Mutations in an antibody Fv designed against an HPr family phosphocarrier protein

The target is an HPr family phosphocarrier protein from uncultured Blautia sp., with the sequence: MISKHIKFNSVEEITEFVNMMSRQGYNADLSRGSFIVDAKSILGVIALGLGQIIRMDIYLDKQATAYDVEQTFTKYYA

The starting Fv, with its heavy (HC) and light (LC) chains each numbered sequentially, is: VH: EVQLVESGGGLVQPGGSLRLSCAASGYTFSNHAIHWVRQAPGKGLEWVGYNLAYFGTSNYNEKFKGRFTISSDKSKNTAYLQMNSLRAEDTAVYYCSRDSNTPSSDYWGQGTLVTVSS VL: DIQMTQSPSSLSASVGDRVTITCRASQATYNNLAWYQQKPGKAPKLLIYSANRLQTGVPSRFSGSGSGTDFTLTISSLQPEDFATYYCQEFALLTITFGQGTKVEIK

The two are predicted to dock like this:
């Protein structure tokens, strides 16, 4: 499991993120406090809000590495 | 416990209007979208659209754009479906459901019947 | 838009039978597929989400499988309470599509 903090500044960024996450074989949860959503749920991620520090917990599959996650999602890091 | 209760169904003439309500309780209303889904007698489920109260945003099945409006009131924990220019083929049970944020609908209301008839 | 096609439209089965229902998407999906059970006069009930995950409180005789375009709901040993109509549902980014339904009847 890899944990990072991310932030979204627009709904367009959220759409881009969810599209990218949906192409991955691994799963992730996004959370703000006790509010947890599936990272592949655009309506859930939108509900987490803009400008908020969001925790991303990634559960790697056999094909992906920590380096792959870094290359894919670093633009969203808070 | 999560509960959704639809209301506002009834008999209406073609060309008429009707507003349905979905009263939600047992969770933080703005954290989950509310979907409207209808089912004509003897037919399958048909998605109408959603409202996400956090942003006050809605999206629709293209079939209903221009006639149906989906909205919410956060202060009342209530979603609404405004139906205008009703036709006989709009006769259905209308359900609201909660988006689980795991792309599924985990809680559903009991449904409210809308009958469009002369 | 993605179209969802269920097979069969109806089937007759006996208690204890293994039942298989399929759902095919017109385009590849990312496993955002759910299965619902609906009994006459009742709201749908969520059984399976994310293609293969069992909803809390659903009996383990229900299972989901598949990915991409082809998905299957299986009931390993049909019980009297399982006679109902079953719907698949695919969740695109901002839109939802249901399959046409599969009615499971008593033989």
């Amino acid at each position: 499991m890899i944990s990072k903090h991310i932030k979204f500044n627009s709904v367009e960024e959220i759409t881009e993120f969810v599209n990218m996450m949906s192409r991955q074989g691994y799963n992730a949860d996004l959370s703000r406090g006790s509010f947890i959503v599936d990272a592949k749920s655009i309506l859930g991620v939108i509900a987490l809000g803009l400008g908020q520090i969001i925790r991303m917990d990634i559960y790697l599959d056999k094909q992906a590495t920590a380096y792959d996650v870094e290359q894919t999602f670093t633009k969203y890091y808070a | 416990e999560v509960q959704l209760v639809e209301s506002g169904g009834g008999l209406v003439q073609p060309g008429g209007s009707l507003r349905l309500s979905c009263a939600a309780s047992g969770y933080t209303f703005s954290n989950h979208a509310i979907h409207w889904v209808r089912q004509a007698p003897g037919k399958g489920l048909e998605w109408v659209g959603y409202n996400l109260a956090y942003f006050g945003t809605s999206n629709y099945n293209e079939k209903f754009k221009g006639r149906f409006t989906i909205s919410s009131d956060k202060s009342k924990n209530t979603a609404y479906l405004q139906m205008n220019s009703l036709r006989a083929e709009d006769t259905a049970v209308y359900y609201c459901s909660r988006d689980s944020n795991t792309p599924s609908s985990d809680y559903w209301g009991q449904g409210t019947l809308v009958t469009v008839s002369s | 838009d993605i179209q969802m096609t269920q097979s069969p439209s109806s089937l007759s089965a006996s208690v204890g039978d293994r039942v298989t229902i399929t759902c095919r998407a017109s385009q590849a999906t990312y496993n955002n597929l759910a299965w619902y059970q609906q009994k006459p006069g009742k709201a749908p009930k969520l059984l399976i989400y994310s293609a293969n995950r069992l909803q809390t409180g659903v009996p383990s005789r229900f299972s989901g499988s598949g990915s991409g375009t082809d998905f299957t709901l299986t009931i390993s040993s049909l019980q009297p309470e399982d006679f109902a109509t079953y719907y698949c549902q695919e969740f695109a980014l901002l839109t939802i599509t249901f399959g046409q339904g599969t009615k499971v009847e008593i033989k």

All structures and binding effects described here are predicted by computation, and none has been measured.

The first step, HC Y50D/D99N, is predicted to weaken binding greatly. In the starting design, HC Tyr50 of CDR-H2 rests against target Leu43, while HC Asp99 of CDR-H3 grazes Ser41 and Leu43. The variant cannot be placed reliably on the target. Replacing an aromatic ring with a charge beside a leucine is a plausible cause, although the two mutations are not separated.

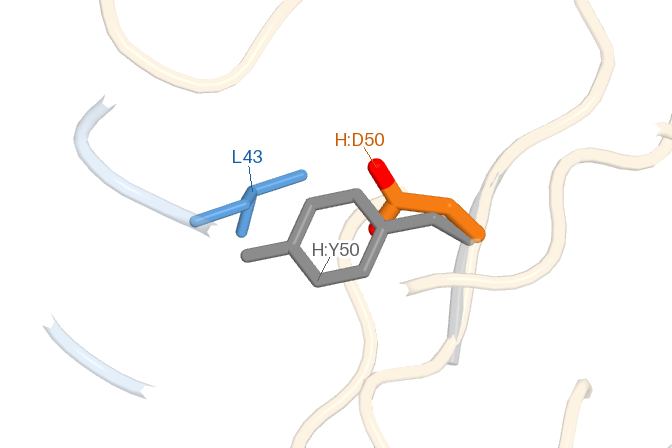
HC Y50D near target Leu43, overlaid on the earlier pose, with the old side chain gray, the new one orange and target residues blue. Dashes in these pictures mark polar contacts in a single prediction; the text counts only contacts that most of the models share.

With HC L52Q/P103S and LC I96V, the modelled interaction gets stronger, and this variant becomes the incumbent. HC Leu52 lay against target Ile46 and Ala47, whereas Gln52 lies against Leu43 and Ile46. HC Ser103 only brushes Lys40 and Ser41, loosening the proline's contact with Ser41, and LC position 96 has no persistent contact in either form. Elsewhere, HC Phe55 gains target Val11, HC Asp99 settles against Leu43 and LC Phe91 gains Ile42. Better seating on this hydrophobic surface may explain the gain, which cannot be assigned to one mutation.

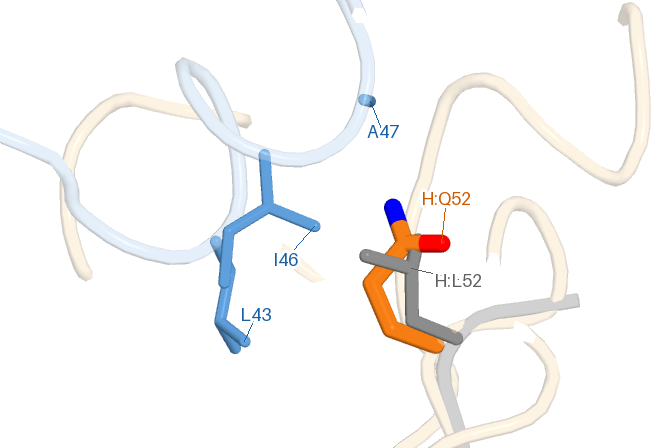
HC L52Q with target Leu43, Ile46 and Ala47.

Combining HC F55Y/D99S with LC F91Y makes the modelled interaction much weaker. In the incumbent, HC Phe55 covers target Val11, Ile46 and Leu50, HC Asp99 meets Leu43, and LC Phe91 covers Ile42 and Leu43. No dependable pose emerges for the variant. Each tyrosine brings a hydroxyl to a nonpolar patch, which could be costly, but the loss of the aspartate may matter too.

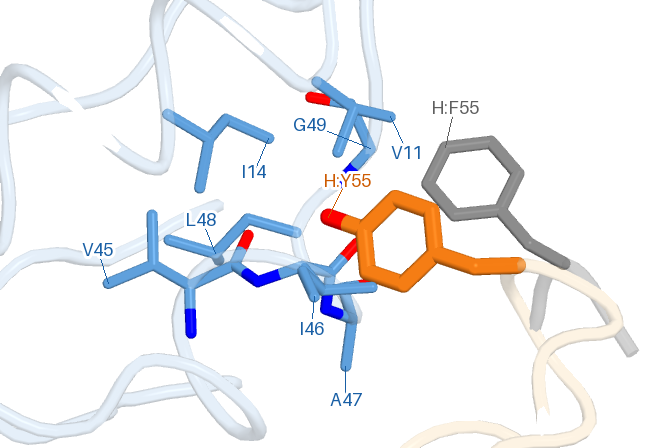
HC F55Y overlaid on the earlier pose, near target residues including Val11, Ile46 and Gly49.

LC A92Y leaves predicted binding essentially unchanged. Neither alanine nor tyrosine at this CDR-L3 position keeps contact with the target. Hydrogen bonds appear from HC Gln52 to the backbone of target Leu43 and from LC Asn32 to that of Lys40, but bring no clear benefit, and the mutation is not retained.

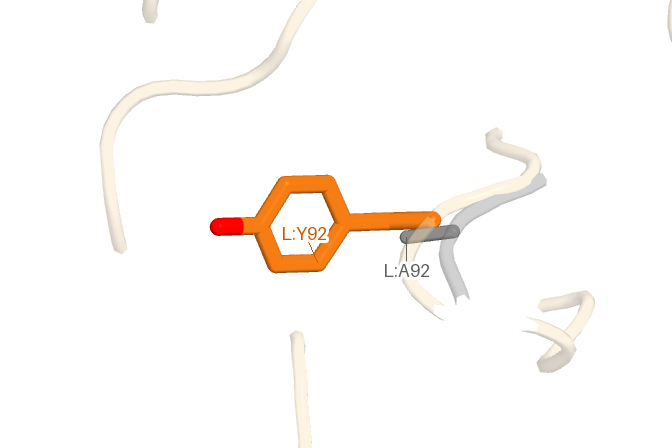
LC A92Y, with no target residue close enough to be drawn.

The next step, HC Y54L with LC N32T, is predicted to strengthen binding, and both mutations are carried forward. HC Tyr54 touched target Ala47 and Gly49. The smaller leucine keeps Ala47, while neighbouring HC Phe55 takes up Gly49. LC position 32 skims Lys40 before and after. A compact side chain may let CDR-H2 fit more closely against these small residues, though a contribution from the threonine cannot be excluded.

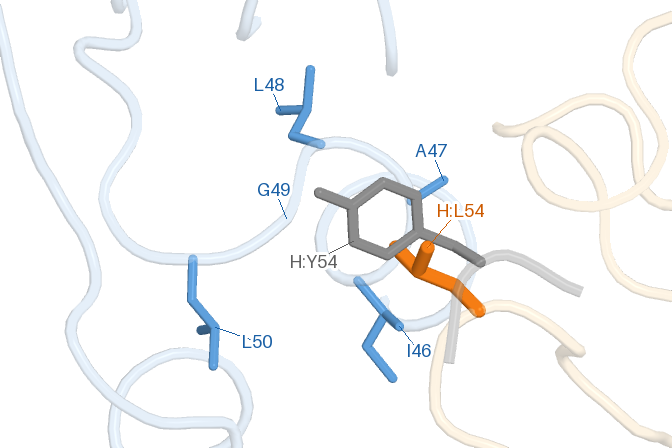
HC Y54L beside the target stretch from Ile46 to Leu50.

HC Y50E, on its own, makes the modelled interaction far weaker. The tyrosine's contact with target Leu43 gives way to a complex with no well-defined arrangement. Together with the earlier aspartate variant, this suggests that Leu43 needs a broad, uncharged partner here and tolerates a carboxylate poorly.

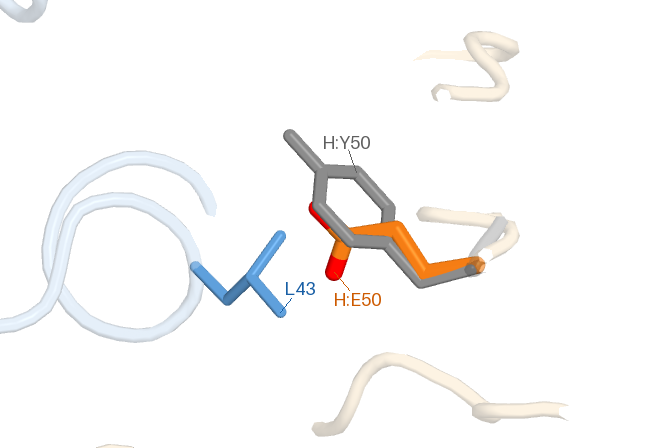
HC Y50E near target Leu43, overlaid on the earlier pose.

For HC N31S/D99T, the prediction is a large loss of binding strength. HC Asn31 of CDR-H1 had leaned on target Phe35, and HC Asp99 on Leu43, but the variant's position is too uncertain to assign new contacts. Serine may be too short to reach Phe35. Alternatively, Asp99 may help shape CDR-H3, as it is again replaced in a variant that fares badly.

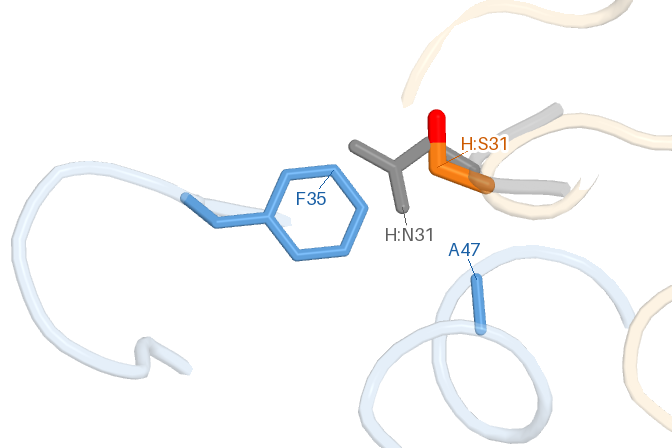
HC N31S near target Phe35 and Ala47, overlaid on the earlier pose.

Introducing LC Y30E is predicted to weaken binding. LC Tyr30 of CDR-L1 spreads across target Ser22, Arg23 and Gln24 and makes a backbone hydrogen bond with Lys40. Glutamate retains only glancing contact with Ser22, Arg23 and Lys40. An acid might seem suited to the nearby arginine and lysine, but the ring's broad surface appears to be worth more than charge complementarity.

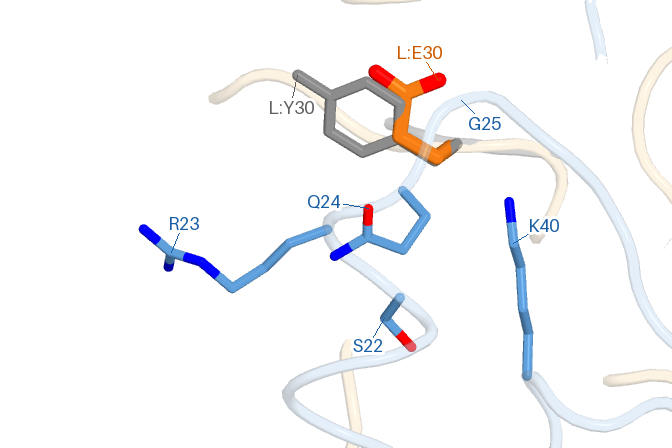
LC Y30E with target Ser22 to Gly25 and Lys40.

Under HC Q52L/L54Y/S103L, which includes two reversions to starting residues, the modelled interaction gets much weaker. The Fv adopts a different pose. HC Leu52 only grazes target Leu43, Gly44 and Ala47, where glutamine sat firmly on Leu43 and Ile46. HC position 54 moves from Ala47 to Phe35 and Val37, with a hydrogen bond to the Ile36 backbone. HC Leu103 engages Ile42 and Leu43, where serine only brushed Lys40 and Ser41. Its bulk may displace the Fv, and the new contacts evidently do not compensate for the old arrangement.

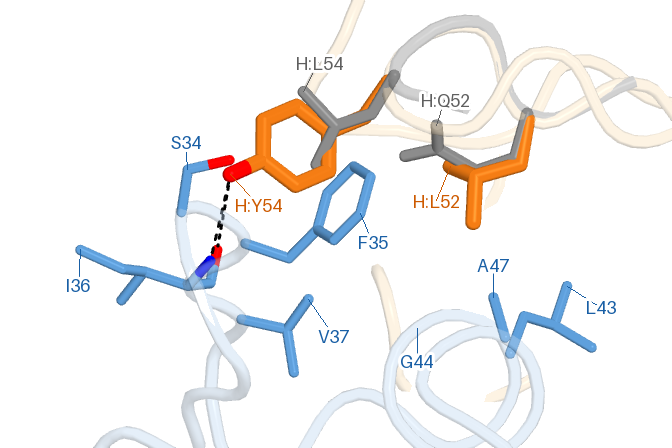
HC Q52L/L54Y near target Phe35, Ile36, Val37 and Leu43, with the earlier binder overlaid on the new pose.

The single mutation HC T57I strengthens the modelled interaction and gives a new incumbent. Threonine at this CDR-H2 position scarcely reached target Ile46, whereas isoleucine sits against both Ile46 and Val11. It keeps the branched shape while exchanging a hydroxyl for more hydrocarbon, which probably extends the hydrophobic seal over these aliphatic residues.

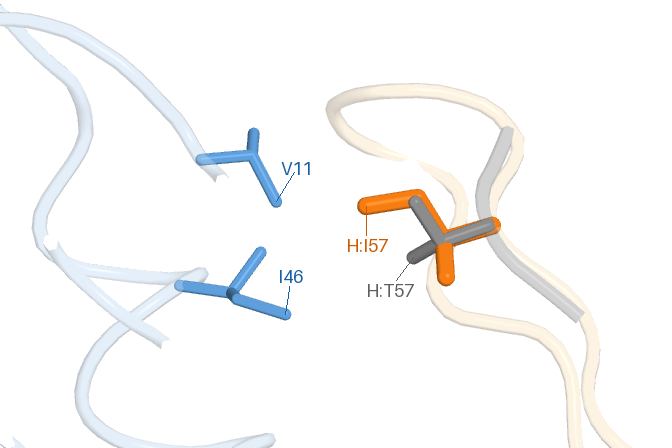
HC T57I with target Val11 and Ile46.

HC I57Y paired with LC T32D is predicted to weaken binding considerably. HC Tyr57 still contacts target Val11 and Ile46, but LC Asp32 loses the contact that threonine makes with Lys40 in the incumbent. HC Gln52 also loses Leu43, HC Thr102 loses Asp38, and the backbone hydrogen bond between LC Tyr30 and Lys40 disappears. Either the larger ring or the new charge could be unseating the Fv.

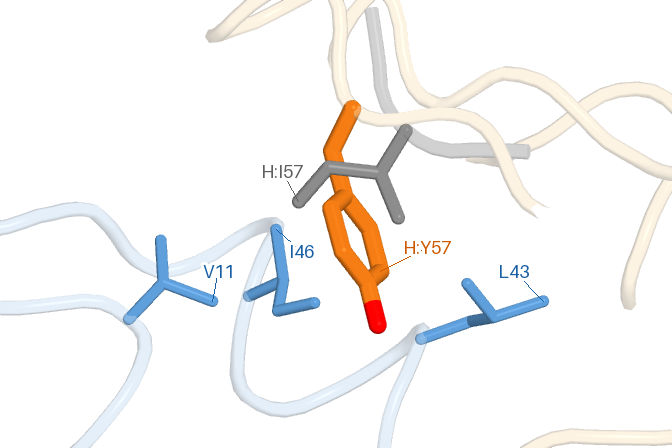
HC I57Y with target Val11, Leu43 and Ile46.

When HC N101Y is combined with LC L94Y, predicted binding weakens sharply. HC Asn101 in CDR-H3 fits against target Val37 and Gly44, and its backbone forms a hydrogen bond with that of Asp38. LC Leu94 has only marginal contact with Ile42. The variant finds no reliable placement, perhaps because one or both rings are too large for their sites.

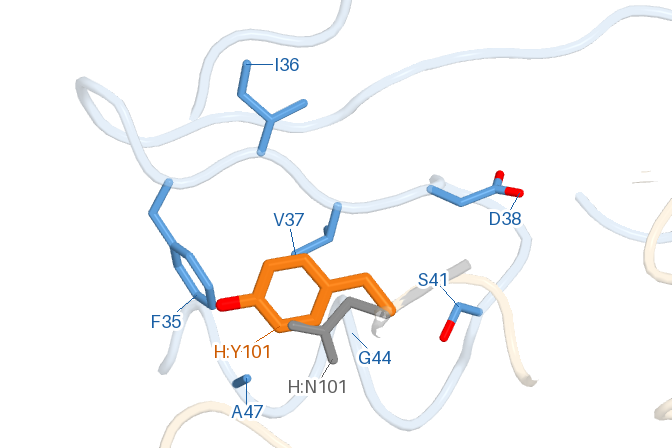
HC N101Y near target Val37, Asp38 and Gly44, overlaid on the earlier pose.

HC Q52R/N101K/T102N likewise gives a much weaker modelled interaction. It replaces HC Gln52 on target Leu43 and Ile46, HC Asn101 on Val37, Asp38 and Gly44, and HC Thr102 on Asp38, and the resulting pose is uncertain. Long, positively charged side chains probably suit these largely nonpolar sites poorly, even with Asp38 nearby, but their individual effects are unresolved.

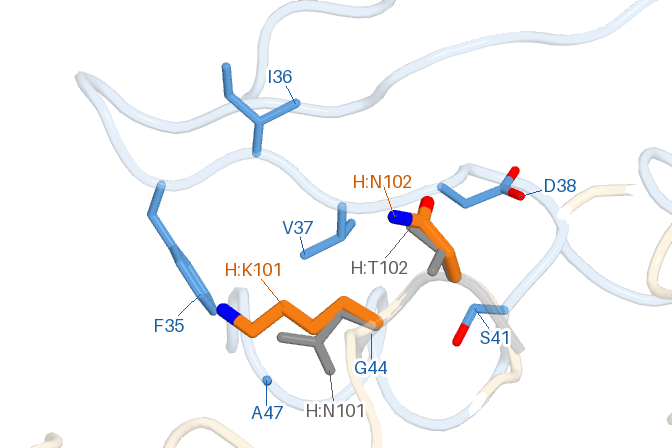
HC N101K/T102N near target Val37, Asp38 and Gly44, overlaid on the earlier pose.

Tested alone, HC N101Y is predicted to weaken binding greatly. The tyrosine keeps target Val37 and the backbone hydrogen bond with Asp38, but the Gly44 contact is lost, as is that of HC Thr102 with Asp38. This mutation could therefore account for the earlier result with LC L94Y. The space beside Gly44 seems to favor a compact residue, consistent also with the lysine variant.

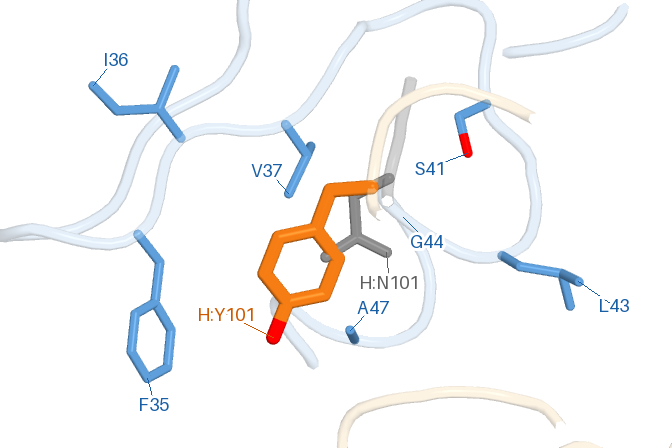
HC N101Y with target residues including Val37, Ser41 and Gly44.

With HC D99M and LC S50D/F91Y, the modelled interaction becomes far weaker. In the incumbent, HC Asp99 meets target Leu43, LC Ser50 of CDR-L2 lightly touches Asp38, and LC Phe91 covers Ile42 and Leu43. The variant has no trustworthy pose. The new aspartate may repel Asp38, but changes at HC position 99 and LC position 91 also featured in earlier losses, so the cause remains open.

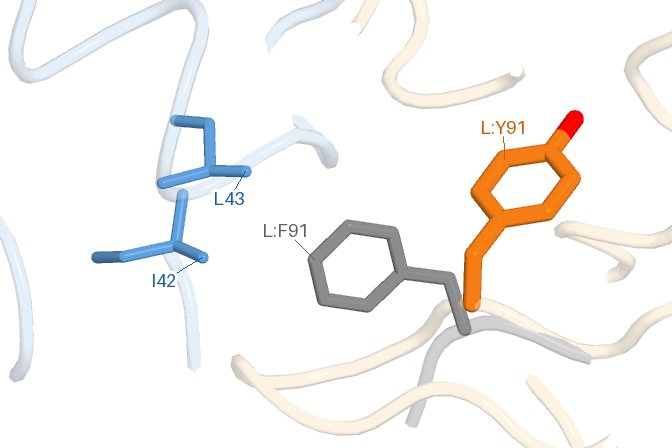
LC F91Y near target Ile42 and Leu43, overlaid on the earlier pose.

HC Q52L together with LC Y30E/L93S is expected to weaken binding markedly. HC Leu52 keeps target Ile46 but loses Leu43. LC Glu30 only skims Ser22, Gln24 and Lys40, without the tyrosine's backbone hydrogen bond, and LC Ser93 gives up the leucine's contact with Val18 and Asn19. LC Leu94 gains Ile42, while HC Ile57 loses Val11. The drop exceeds that seen earlier with Y30E alone, suggesting that the other mutations add to the cost.

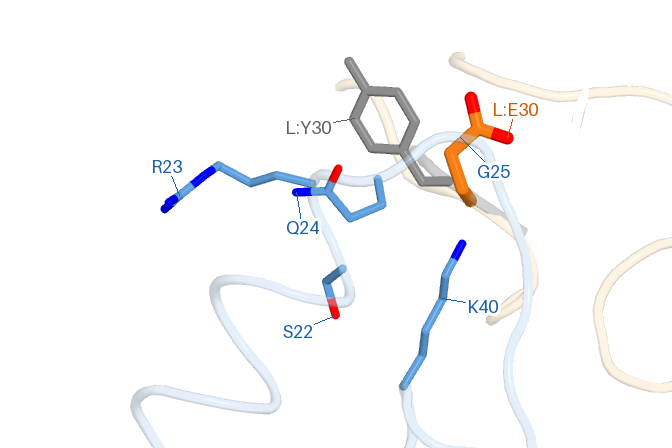
LC Y30E with target Ser22 to Gly25 and Lys40.

The best design overall is the incumbent established by HC T57I. It carries HC L52Q/Y54L/T57I/P103S and LC N32T/I96V, has a confidently modelled interface, and is predicted to bind much more strongly than the starting Fv.

Its sequence is: VH: EVQLVESGGGLVQPGGSLRLSCAASGYTFSNHAIHWVRQAPGKGLEWVGYNQALFGISNYNEKFKGRFTISSDKSKNTAYLQMNSLRAEDTAVYYCSRDSNTSSSDYWGQGTLVTVSS VL: DIQMTQSPSSLSASVGDRVTITCRASQATYNTLAWYQQKPGKAPKLLIYSANRLQTGVPSRFSGSGSGTDFTLTISSLQPEDFATYYCQEFALLTVTFGQGTKVEIK

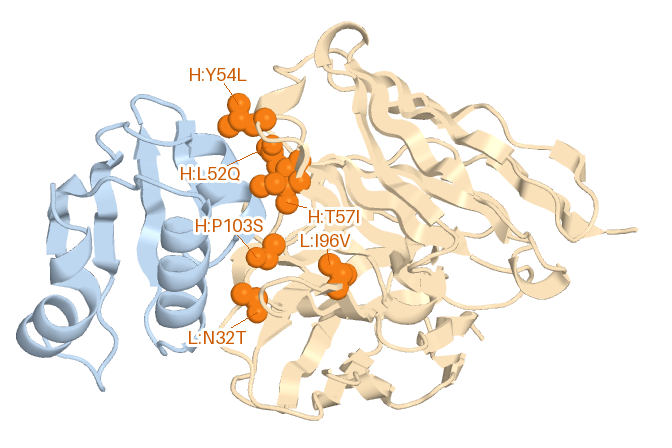
The final complex, with the target pale blue, the binder pale orange and side chains that differ from the start as orange spheres.

The predictions favor a binder that closely covers the target's hydrophobic Ile42, Leu43, Ile46 and Ala47, and extends to Val11 and Leu50. HC Tyr50 and LC Phe91 provide aromatic surface against Leu43, and HC Phe55 does so against Ile46, Gly49 and Leu50. Isoleucine at HC position 57 suits Val11 and Ile46. HC Gln52 and Leu54 are favored too, although each arrived with other mutations. Around this core, the models prefer compact HC Asn101 beside Val37 and Gly44, with its backbone bonded to Asp38, and the broad ring of LC Tyr30 across Ser22 to Gln24. LC Leu93 on Val18 and Asn19, LC Thr32 on Lys40, and LC Asn31 hydrogen-bonded to Gly25 and Asn27 complete the light-chain edge.

The clearest changes to avoid are acids at HC position 50 or LC position 30 and a bulky ring at HC position 101. HC Asp99 and LC Phe91 are also best kept, since every variant replacing them is predicted to bind far more weakly, although neither was changed alone. Across the series, the predictions reward a close fit to the nonpolar surface and show no gain from adding charges near oppositely charged target residues.